# Shaping a minibinder for a C-deglycosylation enzyme beta subunit

The target is the beta subunit of a C-deglycosylation enzyme from Actinomycetes, or possibly one domain of it: MLEREIIQNRGVENVVEDGEVTGFRFLVRMPNYRGAYGRLIDGIDVRVGDHHWERTIPLWTLHGAQYSLDELQASHLDVHWDLDEPAVITVPHPGGLAPGVHDFDIEIAIHAPYIPARFQPSLFHASRKVTVVA

The starting design is an 88-residue minibinder: QIQVQLARNGDLEVVIRTVDDEDGIEVRIRIRRKNGSIEDVIEFLEEMIEFIEDELRNPEDLSDDEIEFLRELLRDARRLLREARRQQ

Predicted complex (target, then binder):
Amino acid sequence: MLEREIIQNRGVENVVEDGEVTGFRFLVRMPNYRGAYGRLIDGIDVRVGDHHWERTIPLWTLHGAQYSLDELQASHLDVHWDLDEPAVITVPHPGGLAPGVHDFDIEIAIHAPYIPARFQPSLFHASRKVTVVA
Amino acid sequence: QIQVQLARNGDLEVVIRTVDDEDGIEVRIRIRRKNGSIEDVIEFLEEMIEFIEDELRNPEDLSDDEIEFLRELLRDARRLLREARRQQ
Repeated sequence: MLEREIIQNRGVENVVEDGEVTGFRFLVRMPNYRGAYGRLIDGIDVRVGDHHWERTIPLWTLHGAQYSLDELQASHLDVHWDLDEPAVITVPHPGGLAPGVHDFDIEIAIHAPYIPARFQPSLFHASRKVTVVA
Repeated sequence: QIQVQLARNGDLEVVIRTVDDEDGIEVRIRIRRKNGSIEDVIEFLEEMIEFIEDELRNPEDLSDDEIEFLRELLRDARRLLREARRQQ
């Protein structure tokens, strides 16, 4: 079930590759009134505690497939971020997040259809305390 | 709900609030214009209103929630445009 918040408190977990924790992932809902094709996603700026990843760095998983921002922006209109399915955001961070409460602060950049083109991208801000479990 | 304002440093900021949660959940669209002016605000609002009006003329692909959102957005945008024109 999607929470009303943009940042979901469920589904936050560290990413393990070849026995090593290489980063973490979390869920975000589409912040606009309707979905968007992947080409309209301009990235997600992520801050967790004192750490910061610029908006082009996080990877996006939509409908089970993972994309870099470059891959999303080169997509052939087959990739869509729907209102009812969260994006999984994967952030590179050797060692991941320690168990406990973390302050998440994000800024999603997308093209919003009701904003004139010369004022794009539109920035959707959210913050939330998120619990990471062991 | 929309708020459009010219910040003291000249930034144009549009805030669209879809959930008002006192724990800091706020959807915000921010547009920054160095030395922004009331004319920039008026132009922005006029173009946004035109888009919303076009969407609402052919609403068959919009859900009831989407229509309600666009109608609220339109109402607020029109109010803000009247206020901005009064300040010219």

The site on the target includes loops at Arg4–Ile6, Pro31–Arg34 and Ala112–Pro116, a helical turn at Arg118–Phe119, and a strand from Ser122 to His125. Leu83 and Pro121 also lie in the site. All structures and binding outcomes here are computer predictions, not measurements.

Each candidate adds substitutions to the running best and is compared with it. At first this is the starting design, for which modeling finds no reliable placement on the target.

## The binder's strands and helices

The R28E+L70F variant shows reduced predicted binding to the target. It reverses a charge on the binder's third strand and puts an aromatic ring in its second helix. Neither design docks reliably, so the loss cannot be traced to a contact.

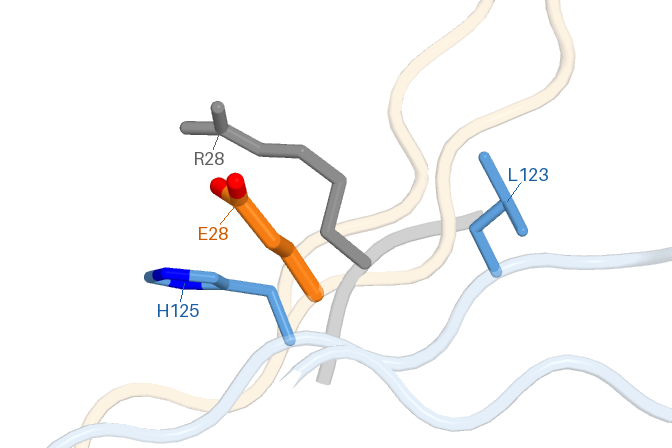
R28E near target Leu123 and His125, with the old side chain in gray, the new one in orange and target residues in blue. Throughout, dashed lines are the polar contacts of just the one model drawn; the description keeps to bonds found in a majority of the models.

If R33Y+F69Y is engineered into this binder, the target is expected to find it a looser partner. The binder's third strand trades a positive charge for an aromatic ring, and the ring at position 69 in its second helix gains a hydroxyl. The binding geometry remains uncertain.

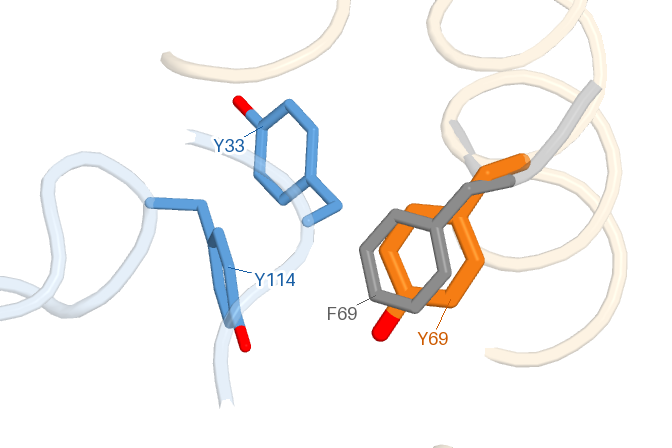
F69Y with target Tyr33 and Tyr114.

In this binder, E55D+F69W reduces predicted binding. It shortens an acidic side chain in the first helix and enlarges the ring in the second. Extra aromatic surface can help when there is room to bury it, but no dependable complex emerges to show whether there is.

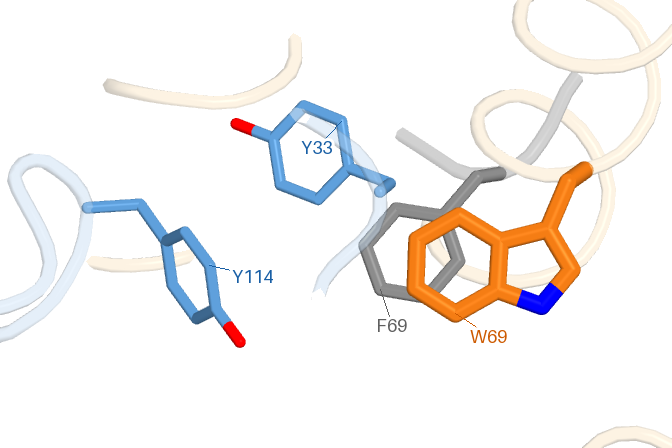
F69W with target Tyr33 and Tyr114.

Modeling suggests that, with D23T+I25L, the binder loses affinity for the target. A binder loop gives up a negative charge, and the third strand exchanges a β-branched residue for one less inclined to form strands. Whether either matters at the interface is unresolved.

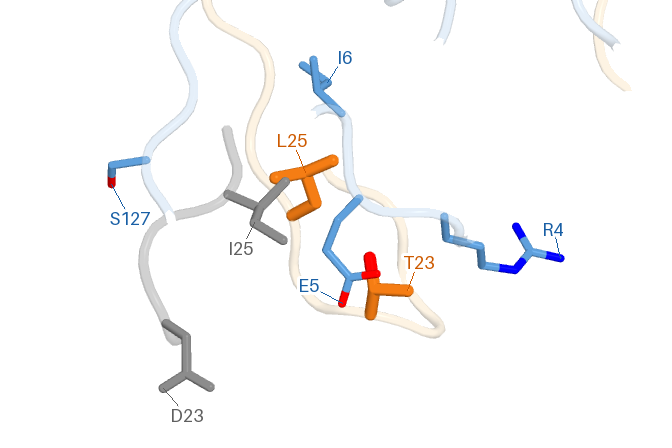
D23T+I25L with target Arg4, Glu5, Ile6 and Ser127.

Introducing E26L+E66D decreases the binder's computed affinity. Leucine replaces an acid on the third strand, while aspartate shortens an acid in the second helix. The binder still has no settled position from which to explain the result.

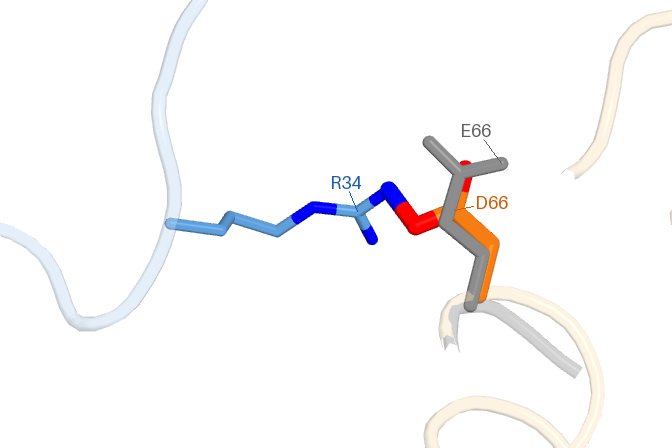
E66D near target Arg34, with the old binder overlaid on the new pose.

Judged against the running best, R28E+E43D confers diminished predicted binding. The third-strand charge reversal now comes with a shorter acid in the first helix, and docking is again uncertain. Both candidates carrying R28E fare worse, although neither isolates it.

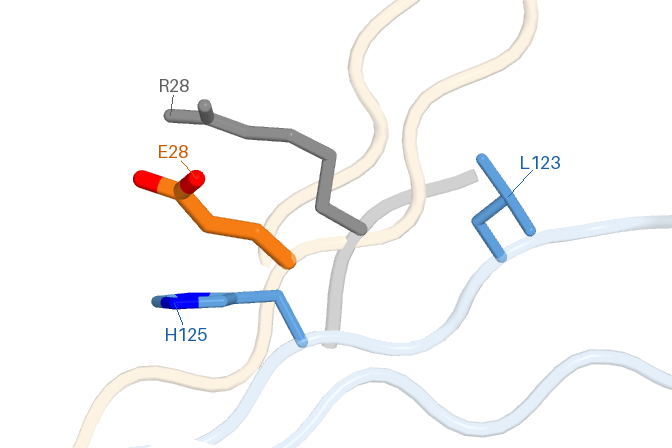
R28E with target Leu123 and His125.

The V19L+E55D variant shows weaker binding in the model. Leucine adds a carbon on the binder's second strand, and aspartate removes one in its first helix. These conservative changes leave the binder without a trustworthy orientation.

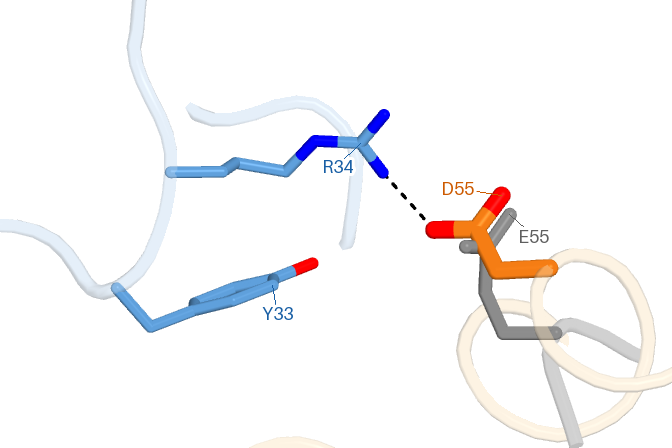
E55D with target Tyr33 and Arg34.

With E43W+E47F, the binder is predicted to be a looser partner for the target. Large aromatic residues replace acids a turn apart on the first helix. The added hydrophobic surface yields no well-defined complex, and the starting design remains the running best.

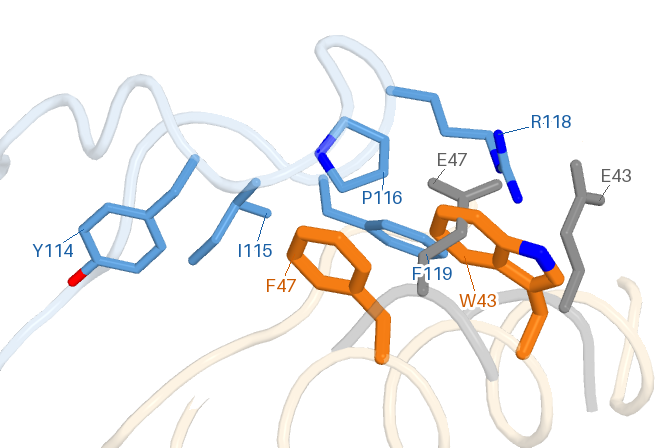
E43W+E47F with target Tyr114, Ile115, Pro116, Arg118 and Phe119.

## Around target Tyr114, Phe119 and Leu123

In this binder, L6I+F44M boosts predicted binding, and the complex now has a credible geometry. Met44, in the binder's first helix, rests against target Pro116 and Phe119. Its flexible, nonpolar chain may fit between these rings more readily than a rigid phenylalanine. Binder Ile6, on the first strand, has no persistent target contact, but could help by favoring strand structure. The contributions cannot be separated, and both substitutions enter the running best.

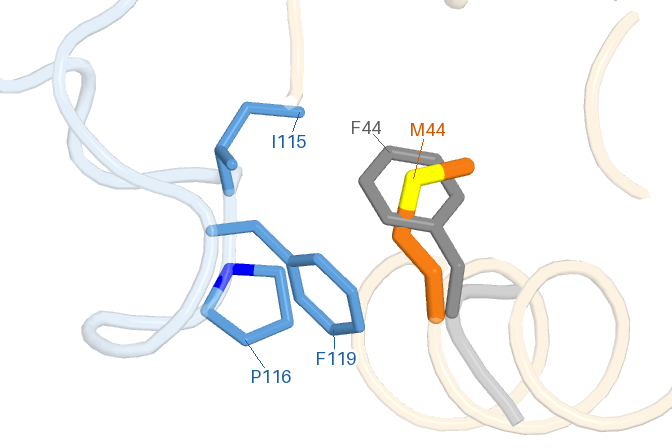
F44M with target Ile115, Pro116 and Phe119.

Modeling suggests that R30E+L73P costs the binder affinity. In the running best, binder Arg30 on the third strand forms a salt bridge with target Glu107 and lies against target Leu123. Binder Leu73, in the second helix, contacts target Tyr114. The candidate no longer docks reliably. Glutamate would put like charges together, and proline could distort the helix, so either might be responsible.

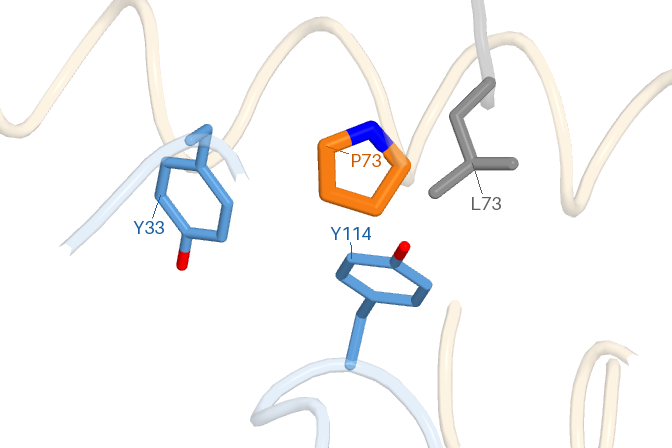
L73P with target Tyr33 and Tyr114, the variant overlaid on the earlier design's pose.

Introducing E55M+F69E sharply decreases predicted affinity. Binder Glu55 in the first helix had paired with target Arg34, and binder Phe69 had nestled against target Tyr33 and Tyr114. The candidate loses its defined placement. Methionine cannot form the salt bridge, and glutamate brings charge to an aromatic patch; together these plausibly account for the drop.

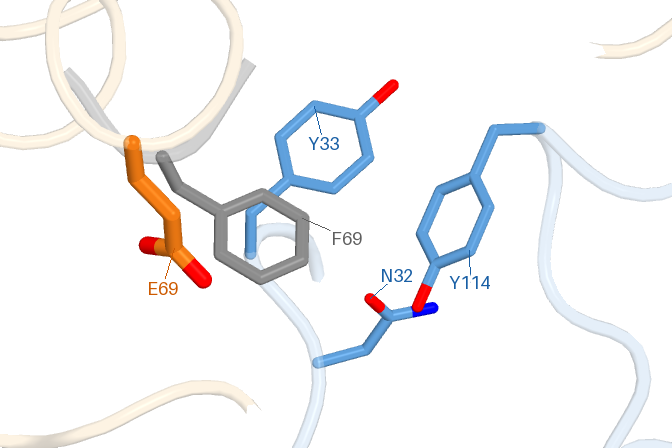
F69E with target Asn32, Tyr33 and Tyr114, the variant overlaid on the earlier design's pose.

Judged against the running best, R28N+I31R confers greatly diminished predicted binding. Both positions lie on the binder's third strand, where Arg28 makes a backbone hydrogen bond with target Leu123 and Ile31 touches target Phe119. Neither contact can be established in the candidate, whose placement is uncertain. Asparagine retains the same backbone groups but is a poorer strand former, while arginine puts charge where a hydrophobic side chain had been.

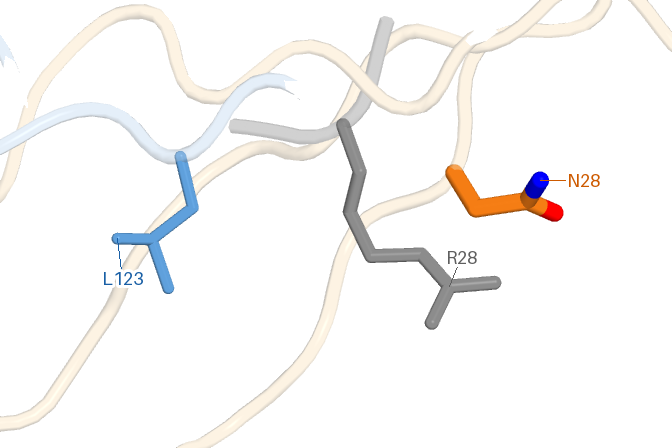
R28N with target Leu123, the variant overlaid on the earlier design's pose.

The I2M+F51Y variant shows greatly improved predicted binding. Binder position 2, on the first strand, makes no lasting target contact before or after. Tyr51, in the binder's first helix, lies against target Pro113 and Tyr114 just as phenylalanine did. These local contacts do not explain the gain, and neither substitution can be credited alone.

The larger difference is that the binder shifts. On its third strand, Val27 leaves target Phe124, and Ile29 leaves target Ile115 and Ser122. On its first strand, Gln3 now hydrogen-bonds to the backbone of target Pro31 and contacts target Phe124, while Gln5 hydrogen-bonds to target Tyr114. Binder Ile6 pairs through its backbone with target Leu123. The first strand thus appears to take over from the third, and this candidate becomes the running best.

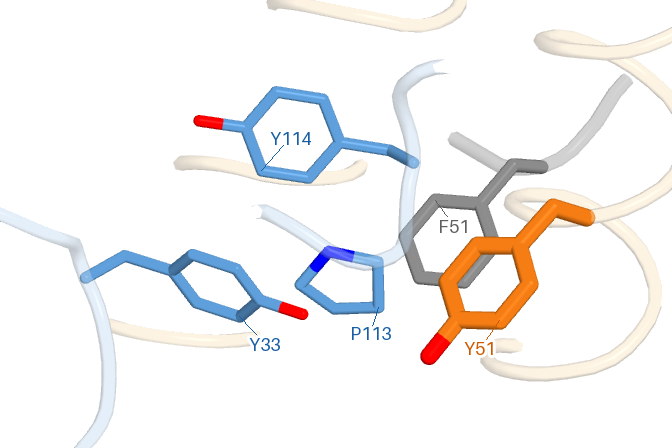
F51Y with target Tyr33, Pro113 and Tyr114.

## The helices facing target Tyr33, Arg34 and Pro113–Arg118

If E43D+E47H is engineered into this binder, the target is expected to find it an essentially unchanged partner. Binder position 43 only grazes target Arg118 with either acid. Binder His47 keeps the contact that Glu47 made with target Pro116 but loses its salt bridge to target Arg118. That bridge may contribute little, as is common for charge pairs exposed to water. The substitutions are not carried forward.

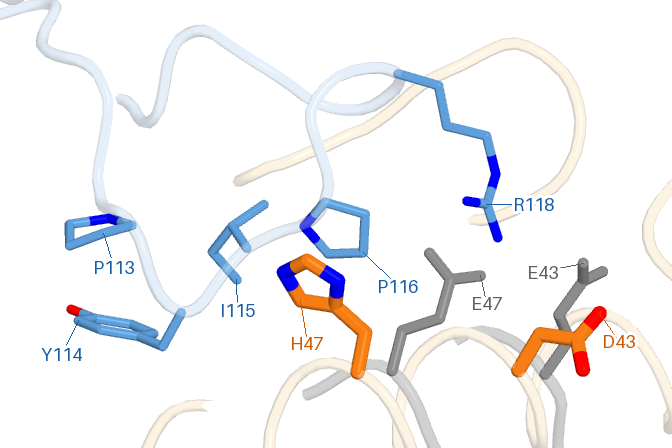
E43D+E47H with target Pro113, Tyr114, Ile115, Pro116 and Arg118.

In this binder, A7R+F69W greatly reduces predicted binding. Binder Ala7 on the first strand had sat against target Ile115, whereas arginine finds no stable contact. Binder Trp69 still meets target Tyr33 and Tyr114.

The binder shifts again: Val27 and Ile29 engage the target, while the hydrogen bonds from Gln3 to target Pro31 and from Gln5 to target Tyr114 disappear. A long, charged residue may not fit where alanine did, although the bulkier tryptophan could also displace the binder.

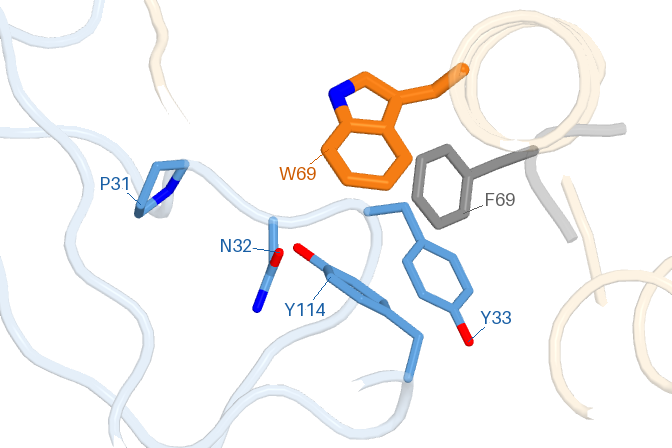
F69W with target Pro31, Asn32, Tyr33 and Tyr114.

Modeling suggests that, with Y51D+E66K, the binder loses affinity. Binder Asp51 still touches target Tyr114 but no longer covers target Pro113. Binder position 66 moves from target Tyr33 to target Arg34, bringing lysine close to another positive residue.

Binder Gln1 gains a contact with target Arg4, and binder Asp20 and Ile25 reach target Tyr33. However, binder Gln3, Met44 and Leu70 lose their packing on target Phe124, Pro116 and Tyr33, respectively. The new contacts apparently fail to make up for the lost nonpolar packing. Neither substitution is kept.

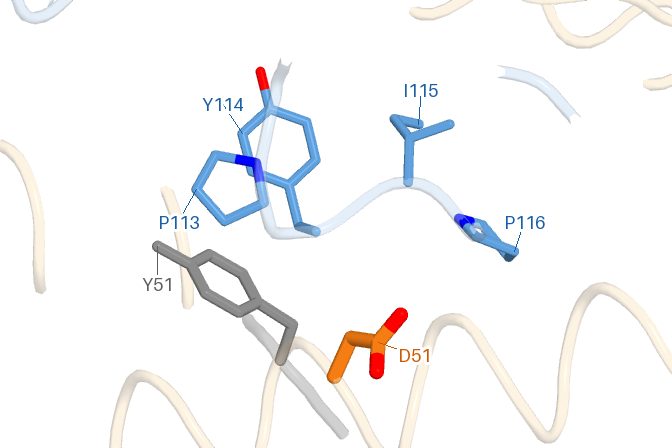
Y51D with target Pro113, Tyr114, Ile115 and Pro116.

Introducing E43R+F69P leaves predicted affinity about the same. Binder Arg43 brings a like charge near target Arg118, and binder Pro69 keeps target Tyr33 but loses target Tyr114.

The surrounding contacts rearrange, perhaps in compensation. Binder Ile52 reaches target Tyr114, and binder Thr18 hydrogen-bonds to target Tyr33. Binder Glu66 and Leu70 leave that tyrosine, with Glu66 forming a salt bridge to target Arg34. An aromatic ring at position 69 therefore seems dispensable in this setting, though the running best does not change.

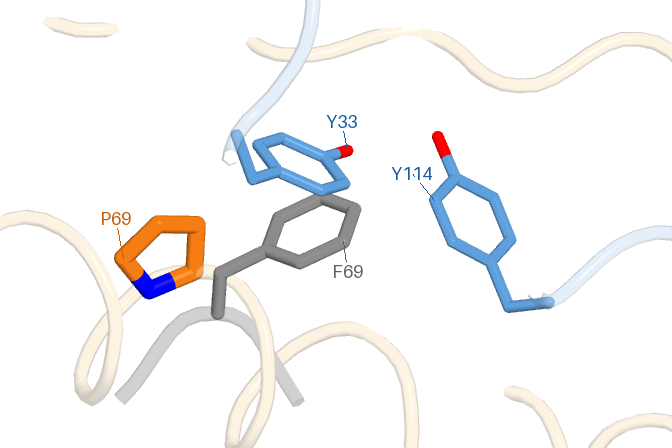
F69P with target Tyr33 and Tyr114.

Judged against the running best, E66I+L73S confers diminished predicted binding. Both substitutions affect the binder's second helix. Glu66 had rested on target Tyr33, but isoleucine only brushes that ring and target Arg34. Leu73 had contacted target Tyr114, and the small, polar serine makes no sustained contact. Binder Val14 newly meets target Phe119, apparently too little to offset the looser packing on the tyrosines.

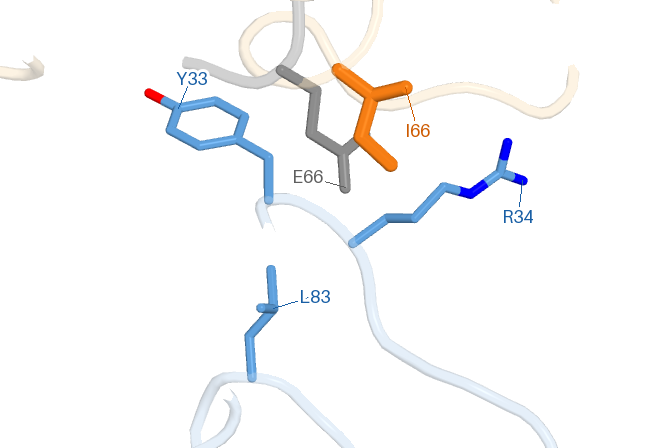
E66I with target Tyr33, Arg34 and Leu83.

## The interface as a whole

The best design overall carries I2M+L6I+F44M+F51Y. Its predicted binding is far better than that of the starting design, and its interface is modeled with confidence.

Its sequence is: QMQVQIARNGDLEVVIRTVDDEDGIEVRIRIRRKNGSIEDVIEMLEEMIEYIEDELRNPEDLSDDEIEFLRELLRDARRLLREARRQQ

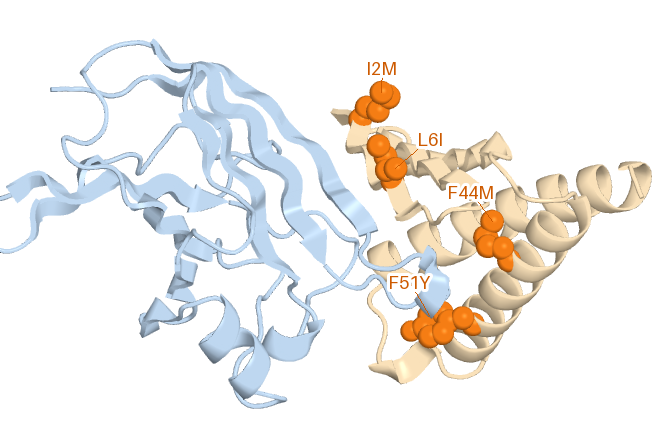
The final complex, with the target in pale blue, the binder in pale orange and side chains that differ from the start as orange spheres.

The predictions favor a binder that lays its first strand alongside the target's Ser122–Phe124 strand. Binder Ile6 supplies backbone pairing with target Leu123, and small Ala7 fits against target Ile115. The flanking polar contacts come from glutamines: binder Gln3 bonds to the backbone of target Pro31, and binder Gln5 to target Tyr114 and Ser122. Both also lie against target Phe124.

The favored design surrounds the target's rings with mostly nonpolar side chains. Target Tyr114 is central, meeting binder Ile16, Met48, Tyr51, Phe69 and Leu73, with Tyr51 extending over target Pro113. Binder Met44 covers target Pro116 and Phe119, the latter also touched by binder Asn9 and Leu12. Target Tyr33 receives binder Glu66, Phe69 and Leu70. Binder Glu55 provides an acid for target Arg34, whereas charge pairing from binder positions 43 and 47 to target Arg118 appears optional.

Because every substitution is tested with a partner, the warnings are inferences. The predictions argue against a large charged residue at binder position 7, acids at 51 or 69, and serine or proline at 73. They also give no support to enlarging Phe69 or replacing Glu66. They favor keeping the first strand's hydrogen bonds and the close nonpolar packing around target Tyr33, Tyr114 and Phe119.